# Editing a nanobody against a DUF302 protein

The target is a DUF302 domain-containing protein from Actinomycetota.

Target sequence: MDFTYKRVCHSGFESTVEAVERSIRSFGFVVERAHDLQATLAAKGFAIQPLRIYELSTMIHMNEAPGCSAKISQCRVHVYVEGEVVYVSAIRSAVLDGDFEVEDASAHGQLVEQQVVGLVDAATA

Starting nanobody, numbered sequentially rather than by an antibody scheme: QVQLVESGGGLVQAGDSLRLSCAASGLTGDPIVMGWFRQAPGREREFVASILWNGSTTYGTDSVKGRFAISRDNAKNTMYLQMNSLKPEDTAVYYCAAFGISPSGPVTLYWGQGTQVTVSS

Co-folded model of the target and the binder:
């Protein structure tokens, strides 16, 4: 089950990109890959509006007790323009979290989603 | 194996309309970007239009903007190009292209084999 979260930004595209990058670090995410798709596609003859994509990972602790295991979770954040408005959106695919028992997977997913909401809200505040 | 298959081309008269389709298969999710290019004999391949996963569109020139409309149906992995008020200068082979990010792979550009559109005066 995919998770998505989207907010409108009140700043310009590049200012929003800077805010997203700062928020990624503040919320404990690591950038696995970053893409400037407008530039990449322009080199191949494709024209698109500004689009920046971050493939992120984070370590999520399921339990605070000593000896608890931690899991790596992944998501993707887009900064893009539609019309004259800048947006930040995030998506997390349940497939990227690996295998969990149903209850463990649900609790893990909720913690990741809370972190992603925080990341996006902080970047678009 | 990713495959893009164009259809809907043909011979029409100036002023007519055509709708091109591009069916994508073998993709591991929705392509981030899909688009149309065209190439007339003896000319360079020309960007026509693109559409993002979120429906955002871009057109290559003012002459196609307003006459052509790109759209996509993510549920069917199919992109469309509605071409209205066709002119002889629209005659070309039209190519579908797709550009995607996989969770574990590089960003990759895929091309279809093309469909011929011929507009007679």
């Amino acid at each position: 089950m995919d998770f998505t979260y989207k907010r409108v930004c009140h700043s310009g595209f590049e200012s929003t990109v800077e805010a997203v990058e700062r928020s990624i670090r503040s919320f404990g995410f690591v950038v696995e890959r970053a893409h400037d798709l407008q530039a990449t596609l322009a080199a191949k003859g494709f024209a698109i509006q500004p689009l920046r994509i971050y493939e992120l990972s984070t370590m999520i602790h399921m339990n605070e007790a000593p000896g608890c295991s931690a899991k790596i979770s992944q998501c993707r954040v887009h900064v893009y323009v539609e019309g004259e408005v800048v947006y930040v959106s995030a998506i997390r695919s349940a497939v990227l979290d690996g295998d969990f028992e149903v209850e463990d997977a649900s609790a893990h997913g909720q913690l990741v989603e809370q972190q992603v909401v925080g990341l996006v809200d902080a970047a678009t505040a | 194996q990713v495959q893009l298959v164009e259809s809907g081309g043909g011979l029409v008269q100036a002023g007519d309309s055509l709708r091109l389709s591009c069916a994508a298969s073998g993709l591991t999710g929705d392509p981030i970007v899909m688009g149309w290019f065209r190439q007339a004999p003896g000319r360079e391949r020309e960007f026509v239009a693109s559409i993002l996963w979120n429906g955002s569109t871009t057109y290559g020139t003012d002459s196609v903007k307003g006459r052509f409309a790109i759209s996509r149906d993510n549920a069917k992995n199919t992109m469309y190009l509605q071409m209205n008020s066709l002119k002889p200068e629209d005659t070309a082979v039209y190519y579908c292209a797709a550009f995607g990010i996989s969770p574990s792979g590089p960003v990759t550009l895929y091309w279809g084999q093309g469909t011929q559109v011929t507009v007679s005066s």

Every structure and outcome here is a computed prediction, with nothing measured at the bench.

1. Can F99Q, I101V and L109N together be regarded as beneficial? In the starting design, our first baseline, these CDR3 residues all touch the target: F99 meets its L37, T40, L41 and K44, I101 its I53, and L109 its K44 and F46. No, they are predicted to be highly detrimental. The mutant cannot be placed reliably on the target. Trading hydrophobic side chains for amides is a plausible cause, though no single edit can be blamed.

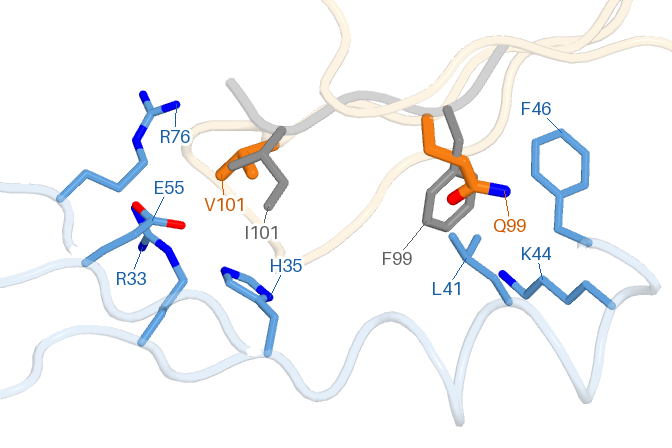
I101V and F99Q near target R33, H35, L41, K44, F46, E55 and R76, with old side chains in gray, new ones in orange and target residues in blue. These views use one predicted model apiece and draw its polar contacts as dashes; the text counts only contacts that most of the models share.

2. Is the V33N, G105T and L109Y mutant predicted to bind more tightly than the baseline? Binder V33, in CDR1, rests on target L41 and F46. In CDR3, G105 grazes target R33 and L109 meets target K44 and F46. No, predicted binding is weaker. The new contacts are uncertain, but both a polar residue at 33 and a larger one at 109 could upset the packing around target F46.

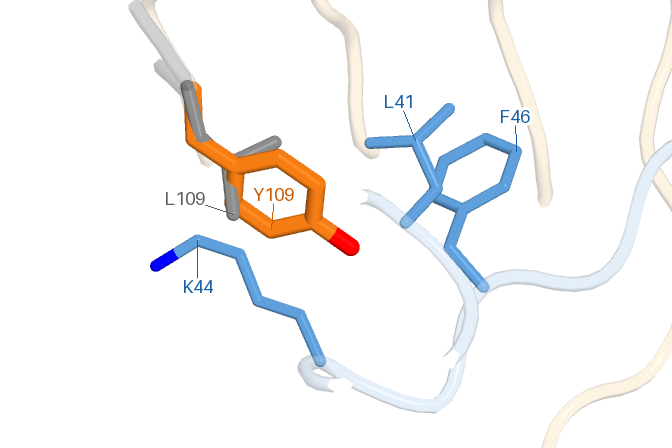
L109Y beside target L41, K44 and F46.

3. Is S104Q likely to hurt the interaction? This CDR3 serine only brushes target R33. No, the modelled interaction stays about the same, and the baseline stands. The glutamine finds no lasting partner on the target, which suggests that its extra reach has little to offer here.

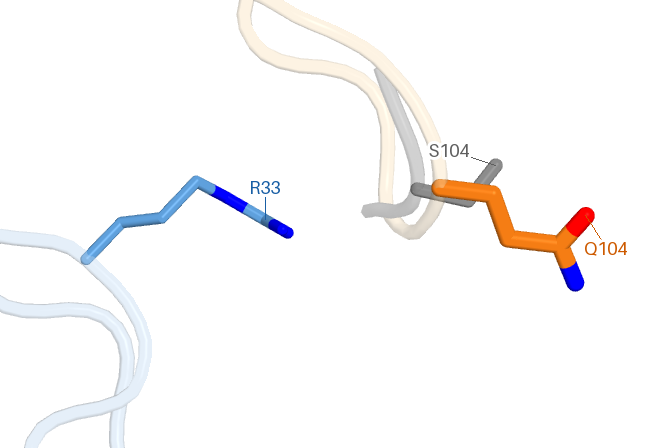
S104Q with target R33.

4. Would L52F with P103L be a gain or a loss for modelled binding? Binder L52, in CDR2, lies against target I48, and P103, in CDR3, against target L96. A large predicted loss. No dependable binding geometry emerges. The aromatic ring might crowd its neighbors, or losing proline might loosen the loop, but the two effects cannot be separated.

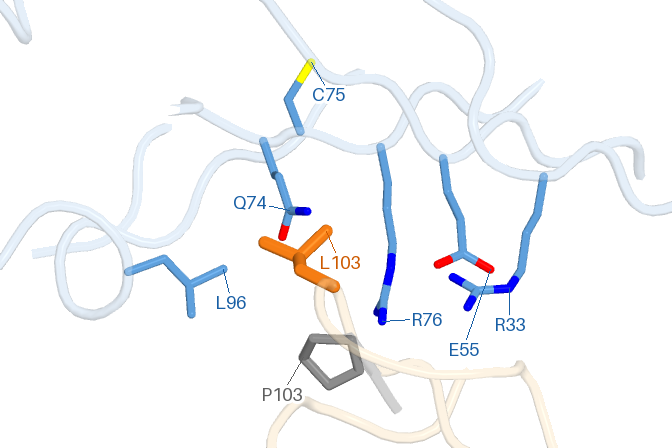
P103L among target R33, E55, Q74, C75, R76 and L96.

5. Does T58L impair computed binding? The threonine sits in CDR2 and touches target A47. No, predicted binding is left intact, though the edit is not kept. Leucine reaches target I48 as well as A47, while binder V107 loses contact with target H35. The gain in one place may offset the loss in the other.

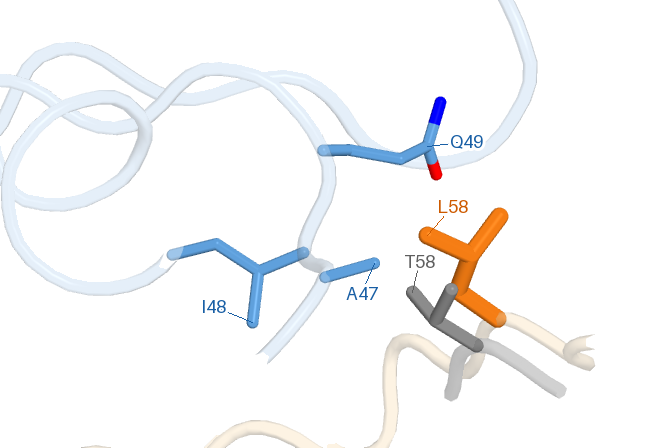
T58L alongside target A47, I48 and Q49.

6. Can the CDR3 edits S102R, P103R and V107P be considered beneficial? Binder S102 skims target R33 and E55, P103 touches target L96, and V107 covers target H35 and L37. Yes, they are predicted to help, and this mutant becomes the baseline. The backbone of R102 hydrogen-bonds to target R33, R103 packs and hydrogen-bonds with target D99, and P107 keeps the contact with target H35. New polar contacts and a stiffer loop could both contribute, so the credit goes to the set.

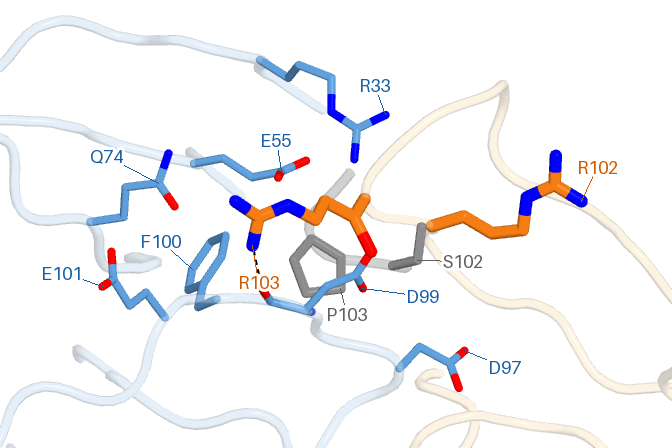
P103R and S102R with target R33, E55, Q74, D97, D99, F100 and E101.

7. Is a mutant carrying G35N and F99L predicted to bind more tightly than this baseline? Binder G35, in CDR1, is just within reach of target F46, and F99 now rests on target L37 and L41. No, binding is expected to be much weaker. The complex is too uncertain to read contacts from. Adding a side chain at 35 may take space that target F46 needs, although an effect of F99L cannot be excluded.

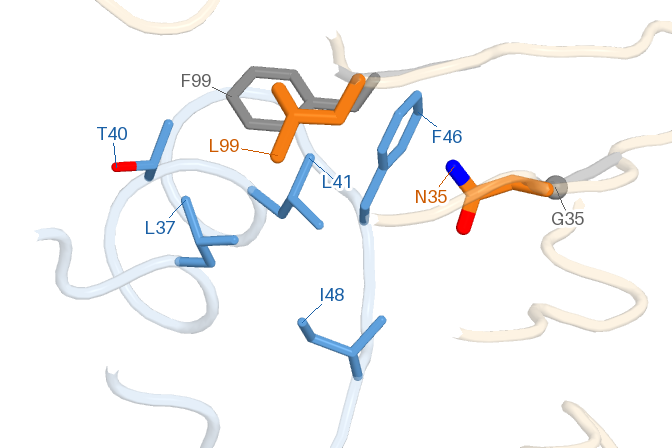
F99L and G35N near target L37, T40, L41, F46 and I48.

8. Are T57L and F99W likely to hurt the interaction? Binder T57, in CDR2, has no consistent target contact, while F99 leans on target L37 and L41. Yes, the prediction is that they hurt. L57 still finds no partner, but W99 spreads across target H35, L37, L41 and I53. Binder I101 trades target H35 for E55, and P107 picks up target R33. The bulky indole may be displacing its neighbor, a reminder that touching more of the target need not mean fitting it better.

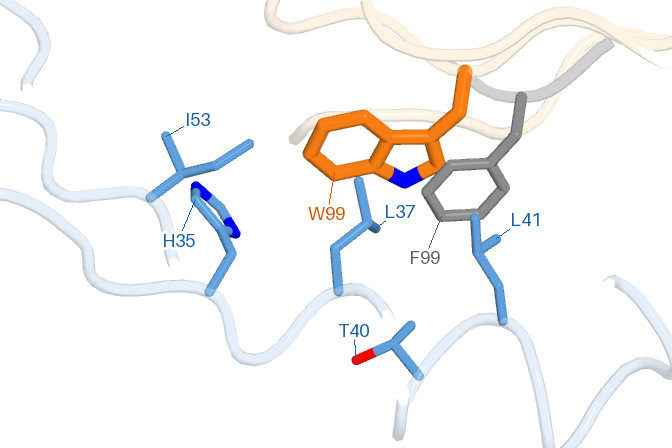
F99W with target H35, L37, T40, L41 and I53.

9. Would G35L, I101V and R103K add up to a gain or a loss? Binder G35 lightly touches target F46, I101 sits against target H35 and I53, and R103 hydrogen-bonds with target D99. A heavy loss, by the prediction. Without a trustworthy pose the cause stays open. This mutant, too, puts a side chain on glycine 35, which fits crowding near target F46, but it also alters two CDR3 contact residues.

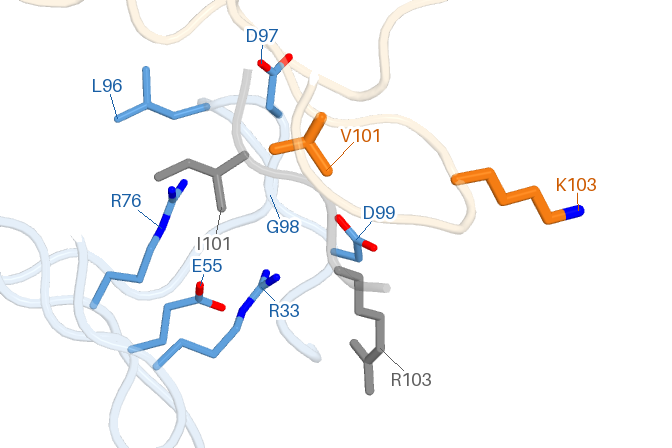
I101V and R103K laid onto the baseline's pose, near target R33, E55, R76, L96 and D99.

10. Is S50R expected to impair binding? This CDR2 serine nestles against target F46 and hydrogen-bonds to the backbone of target A47. Yes, predicted binding is severely impaired. The mutant has no convincing placement on the target, and here a single edit is responsible. Arginine is probably too long for this snug site, and its charge would be costly to bury beside a nonpolar loop.

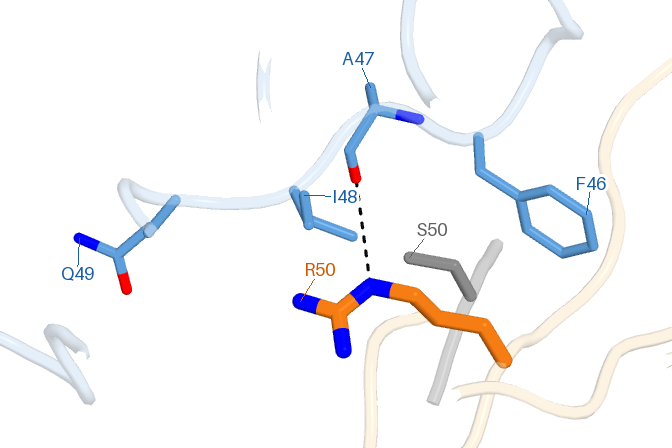
S50R next to target F46, A47, I48 and Q49.

11. Can I32L, W53Q and T57N be counted as beneficial? Binder I32, in CDR1, contacts target L37 and I53. In CDR2, W53 lies across target L51, H78 and Y80, while T57 has no regular partner. No, the combination is computed to be strongly detrimental. Its contacts cannot be assigned with confidence. Losing the broad face of tryptophan is a natural suspect, but that edit is not tested alone.

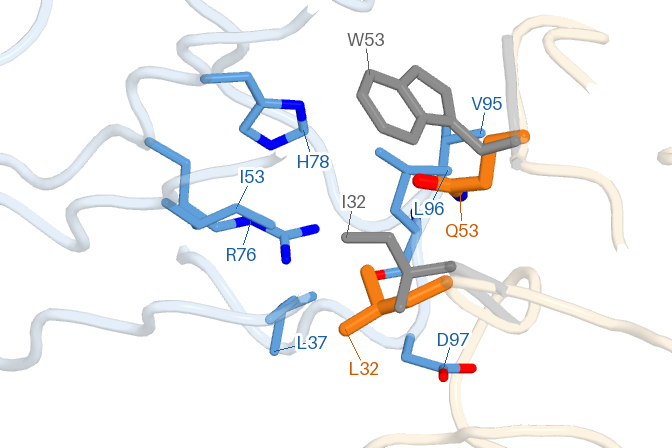
I32L and W53Q laid onto the baseline's pose, near target L37, I53, R76, H78 and L96.

12. Is the I101Q mutant expected to bind more tightly than the baseline? The CDR3 isoleucine presses against target H35 and I53, both on strands. No, modelled binding is weaker. Glutamine only grazes target R33 and E55, and the nanobody shifts. Binder N54 and S56 gain contacts with target Y80 and E82, respectively, but L52 leaves target I48, R102 loses its hydrogen bond to target R33, and R103 stops packing against target D99. A hydrophobic residue at 101 seems to help hold the whole binder in position.

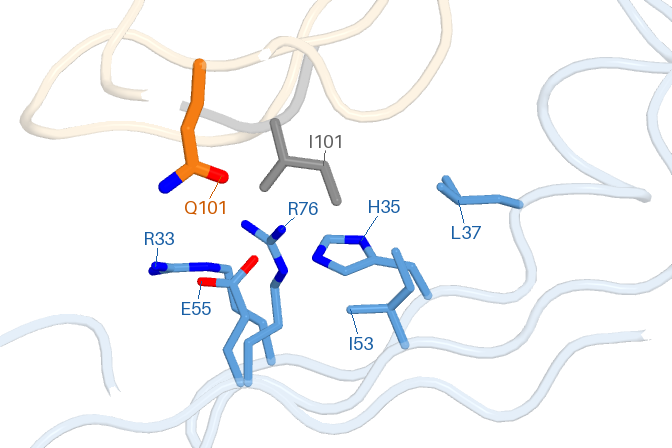
I101Q among target R33, H35, L37, I53, E55 and R76.

13. Is S50N likely to hurt the interaction? Binder S50 touches target F46 and bonds to the backbone of target A47. No, the predicted interaction is about the same, so serine stays. Asparagine preserves both contacts. Elsewhere, binder F99 gains target K44, while L52, A97 and R103 lose their packing against target I48, F46 and D99, respectively. Set beside S50R, this suggests that the site accepts a compact, neutral hydrogen-bonding group.

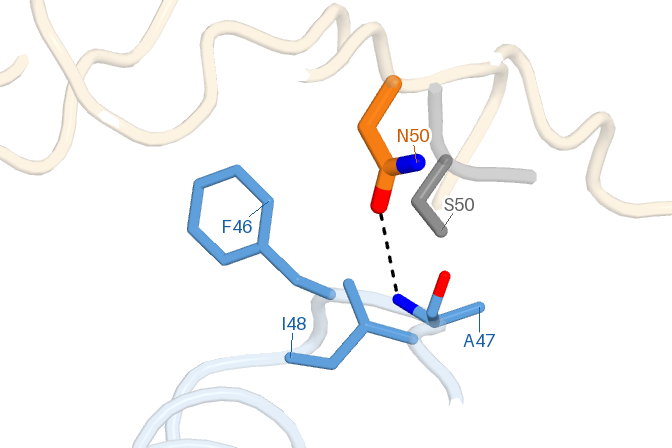
S50N beside target F46, A47 and I48.

14. Would F99V be a gain or a loss? The CDR3 phenylalanine lies on the target's helix at L37 and L41. A predicted gain, and the edit joins the baseline. Valine touches target L41 and F46, binder T57 and T58 form hydrogen bonds with target Q49, and P107 reaches target L37. In exchange, W53 and R103 stop packing against target H78 and D99, and R102 loses its bond to target R33. A smaller, branched side chain that is still hydrophobic may let the surrounding loops settle more comfortably.

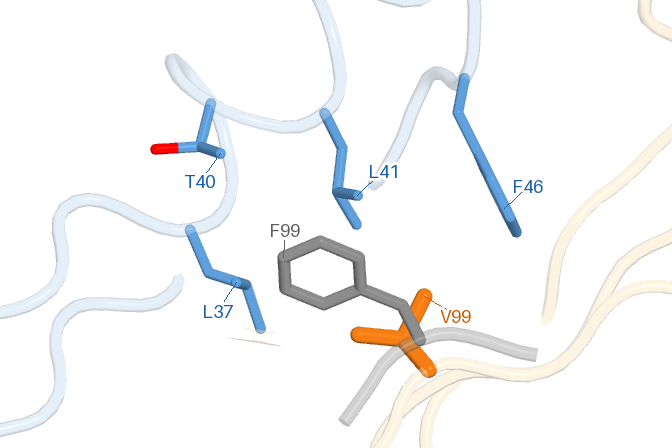
F99V with target L37, T40, L41 and F46.

15. Do S56V and R102S impair modelled binding? Binder S56, in CDR2, makes only glancing contact with target Q49, V81 and E82, as R102 does with target E55. No, they improve predicted binding, and both carry forward. V56 packs against target Q49, Y80 and E82, while the restored S102 just skims the target. Binder I32 gains target L37 and I53, and L52 gains target L51, though W53 loses target Y80 and T57 its bond to target Q49. Valine's fuller packing is a plausible explanation, but neither edit is isolated.

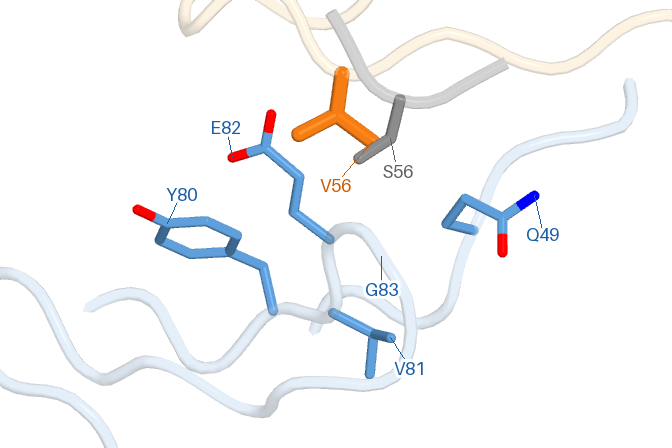
S56V near target Q49, Y80, V81, E82 and G83.

16. Can V56I, T57N and I101D be regarded as beneficial? Binder V56 meets target Q49, Y80 and E82, T57 brushes target Q49, and I101 rests on target H35, I53 and R76. No, they are predicted to be very detrimental. I56 retains only target E82, N57 engages target Y80 and the V81 backbone, and binder T58 loses contacts along target A47 to Q49. D101 forms a salt bridge with target R76 but also sits near the negative charge of target E55. That repulsion and the lost packing may outweigh the new bonds.

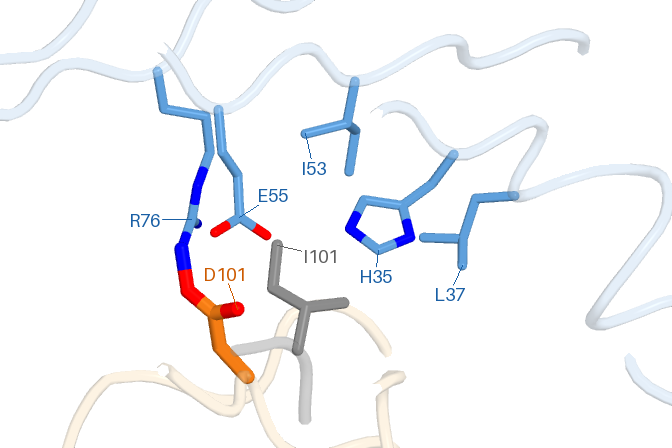
I101D among target H35, L37, I53, E55 and R76.

17. Is the S50K and R103L mutant predicted to bind more tightly than the baseline? Binder S50 still meets target F46 and A47. R103 by now forms salt bridges with target E32 and E55, touches target Q74 and bonds to the backbone of target L56. No, computed binding is far weaker. No reliable pose is found, and either edit could be at fault: lysine puts a long, charged chain at 50, as arginine does, and leucine cannot make the salt bridges at 103.

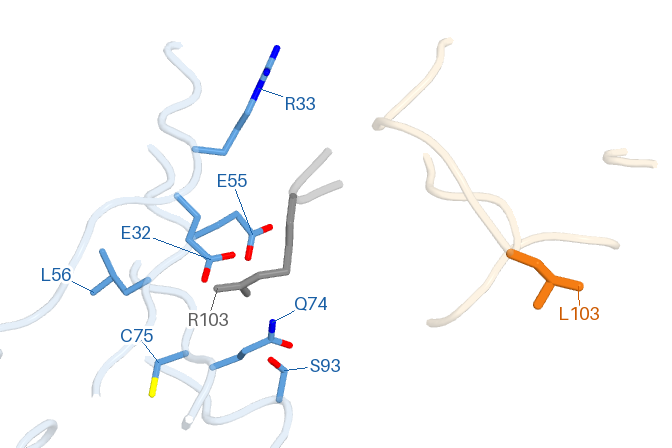
R103L laid onto the baseline's pose, near target E32, R33, E55, L56 and Q74.

18. Is P31Y likely to hurt the interaction? This CDR1 proline has no persistent contact with the target. No, the interaction is expected to stay much the same, and the edit is not adopted. Tyrosine finds no steady partner either. Binder D30 gains a salt bridge with target R76, while I32 loses target L37 and I53 and V99 loses target F46, changes that may roughly cancel.

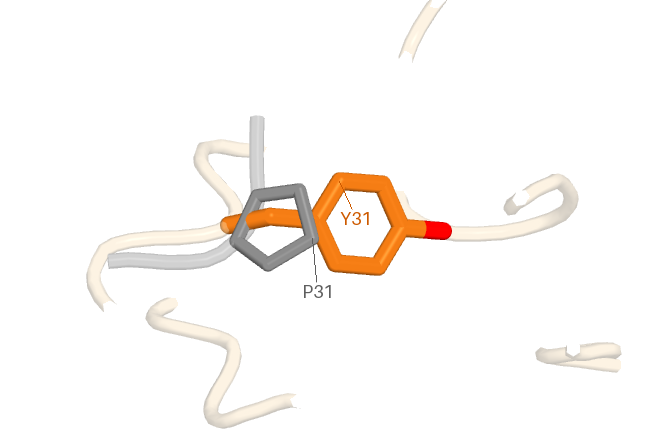
P31Y, with no target residue close enough to be drawn.

The best design overall is mutant 15, which differs from the start by S56V, F99V, P103R and V107P. It is predicted to bind far better than the starting nanobody, and its interface is modelled with confidence.

Final sequence: QVQLVESGGGLVQAGDSLRLSCAASGLTGDPIVMGWFRQAPGREREFVASILWNGVTTYGTDSVKGRFAISRDNAKNTMYLQMNSLKPEDTAVYYCAAVGISRSGPPTLYWGQGTQVTVSS

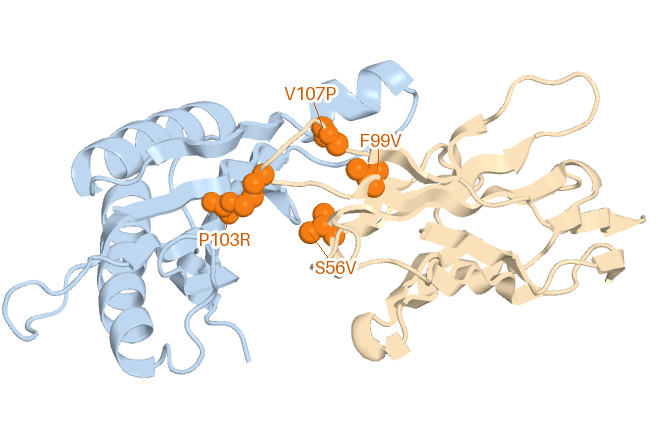
The whole final complex, with the target in pale blue, the binder in pale orange and the side chains that differ from the start as orange spheres.

So what does this target want from a binder? The predictions favor a close, mostly hydrophobic fit around target F46, supplied by binder V33, framework F37 and F47, S50, A97, V99 and L109. At 99, valine does better than phenylalanine. Position 50 suits a compact, neutral residue, serine or asparagine, that can bond to the backbone of target A47.

Across the target's strands, the predictions favor hydrophobic isoleucine at 101, against target H35 and I53. The best design also sets L52 and W53 against target L51, V56 against target Y80, and P107 against target H35 and L37, with a positive R103 facing target E32 and E55. Support for those choices comes from combined edits, so each is less certain. Binder T58 hydrogen-bonds to target Q49, although leucine is tolerated there on the starting baseline, and positions 31 and 104 each accept the one substitution tried.

The predictions argue most directly against a long, positive side chain at 50 and a polar one at 101. More tentatively, they discourage adding a side chain at 35, enlarging 99 to tryptophan, and replacing the hydrophobic contacts at 33, 53, 99 or 109 with amides.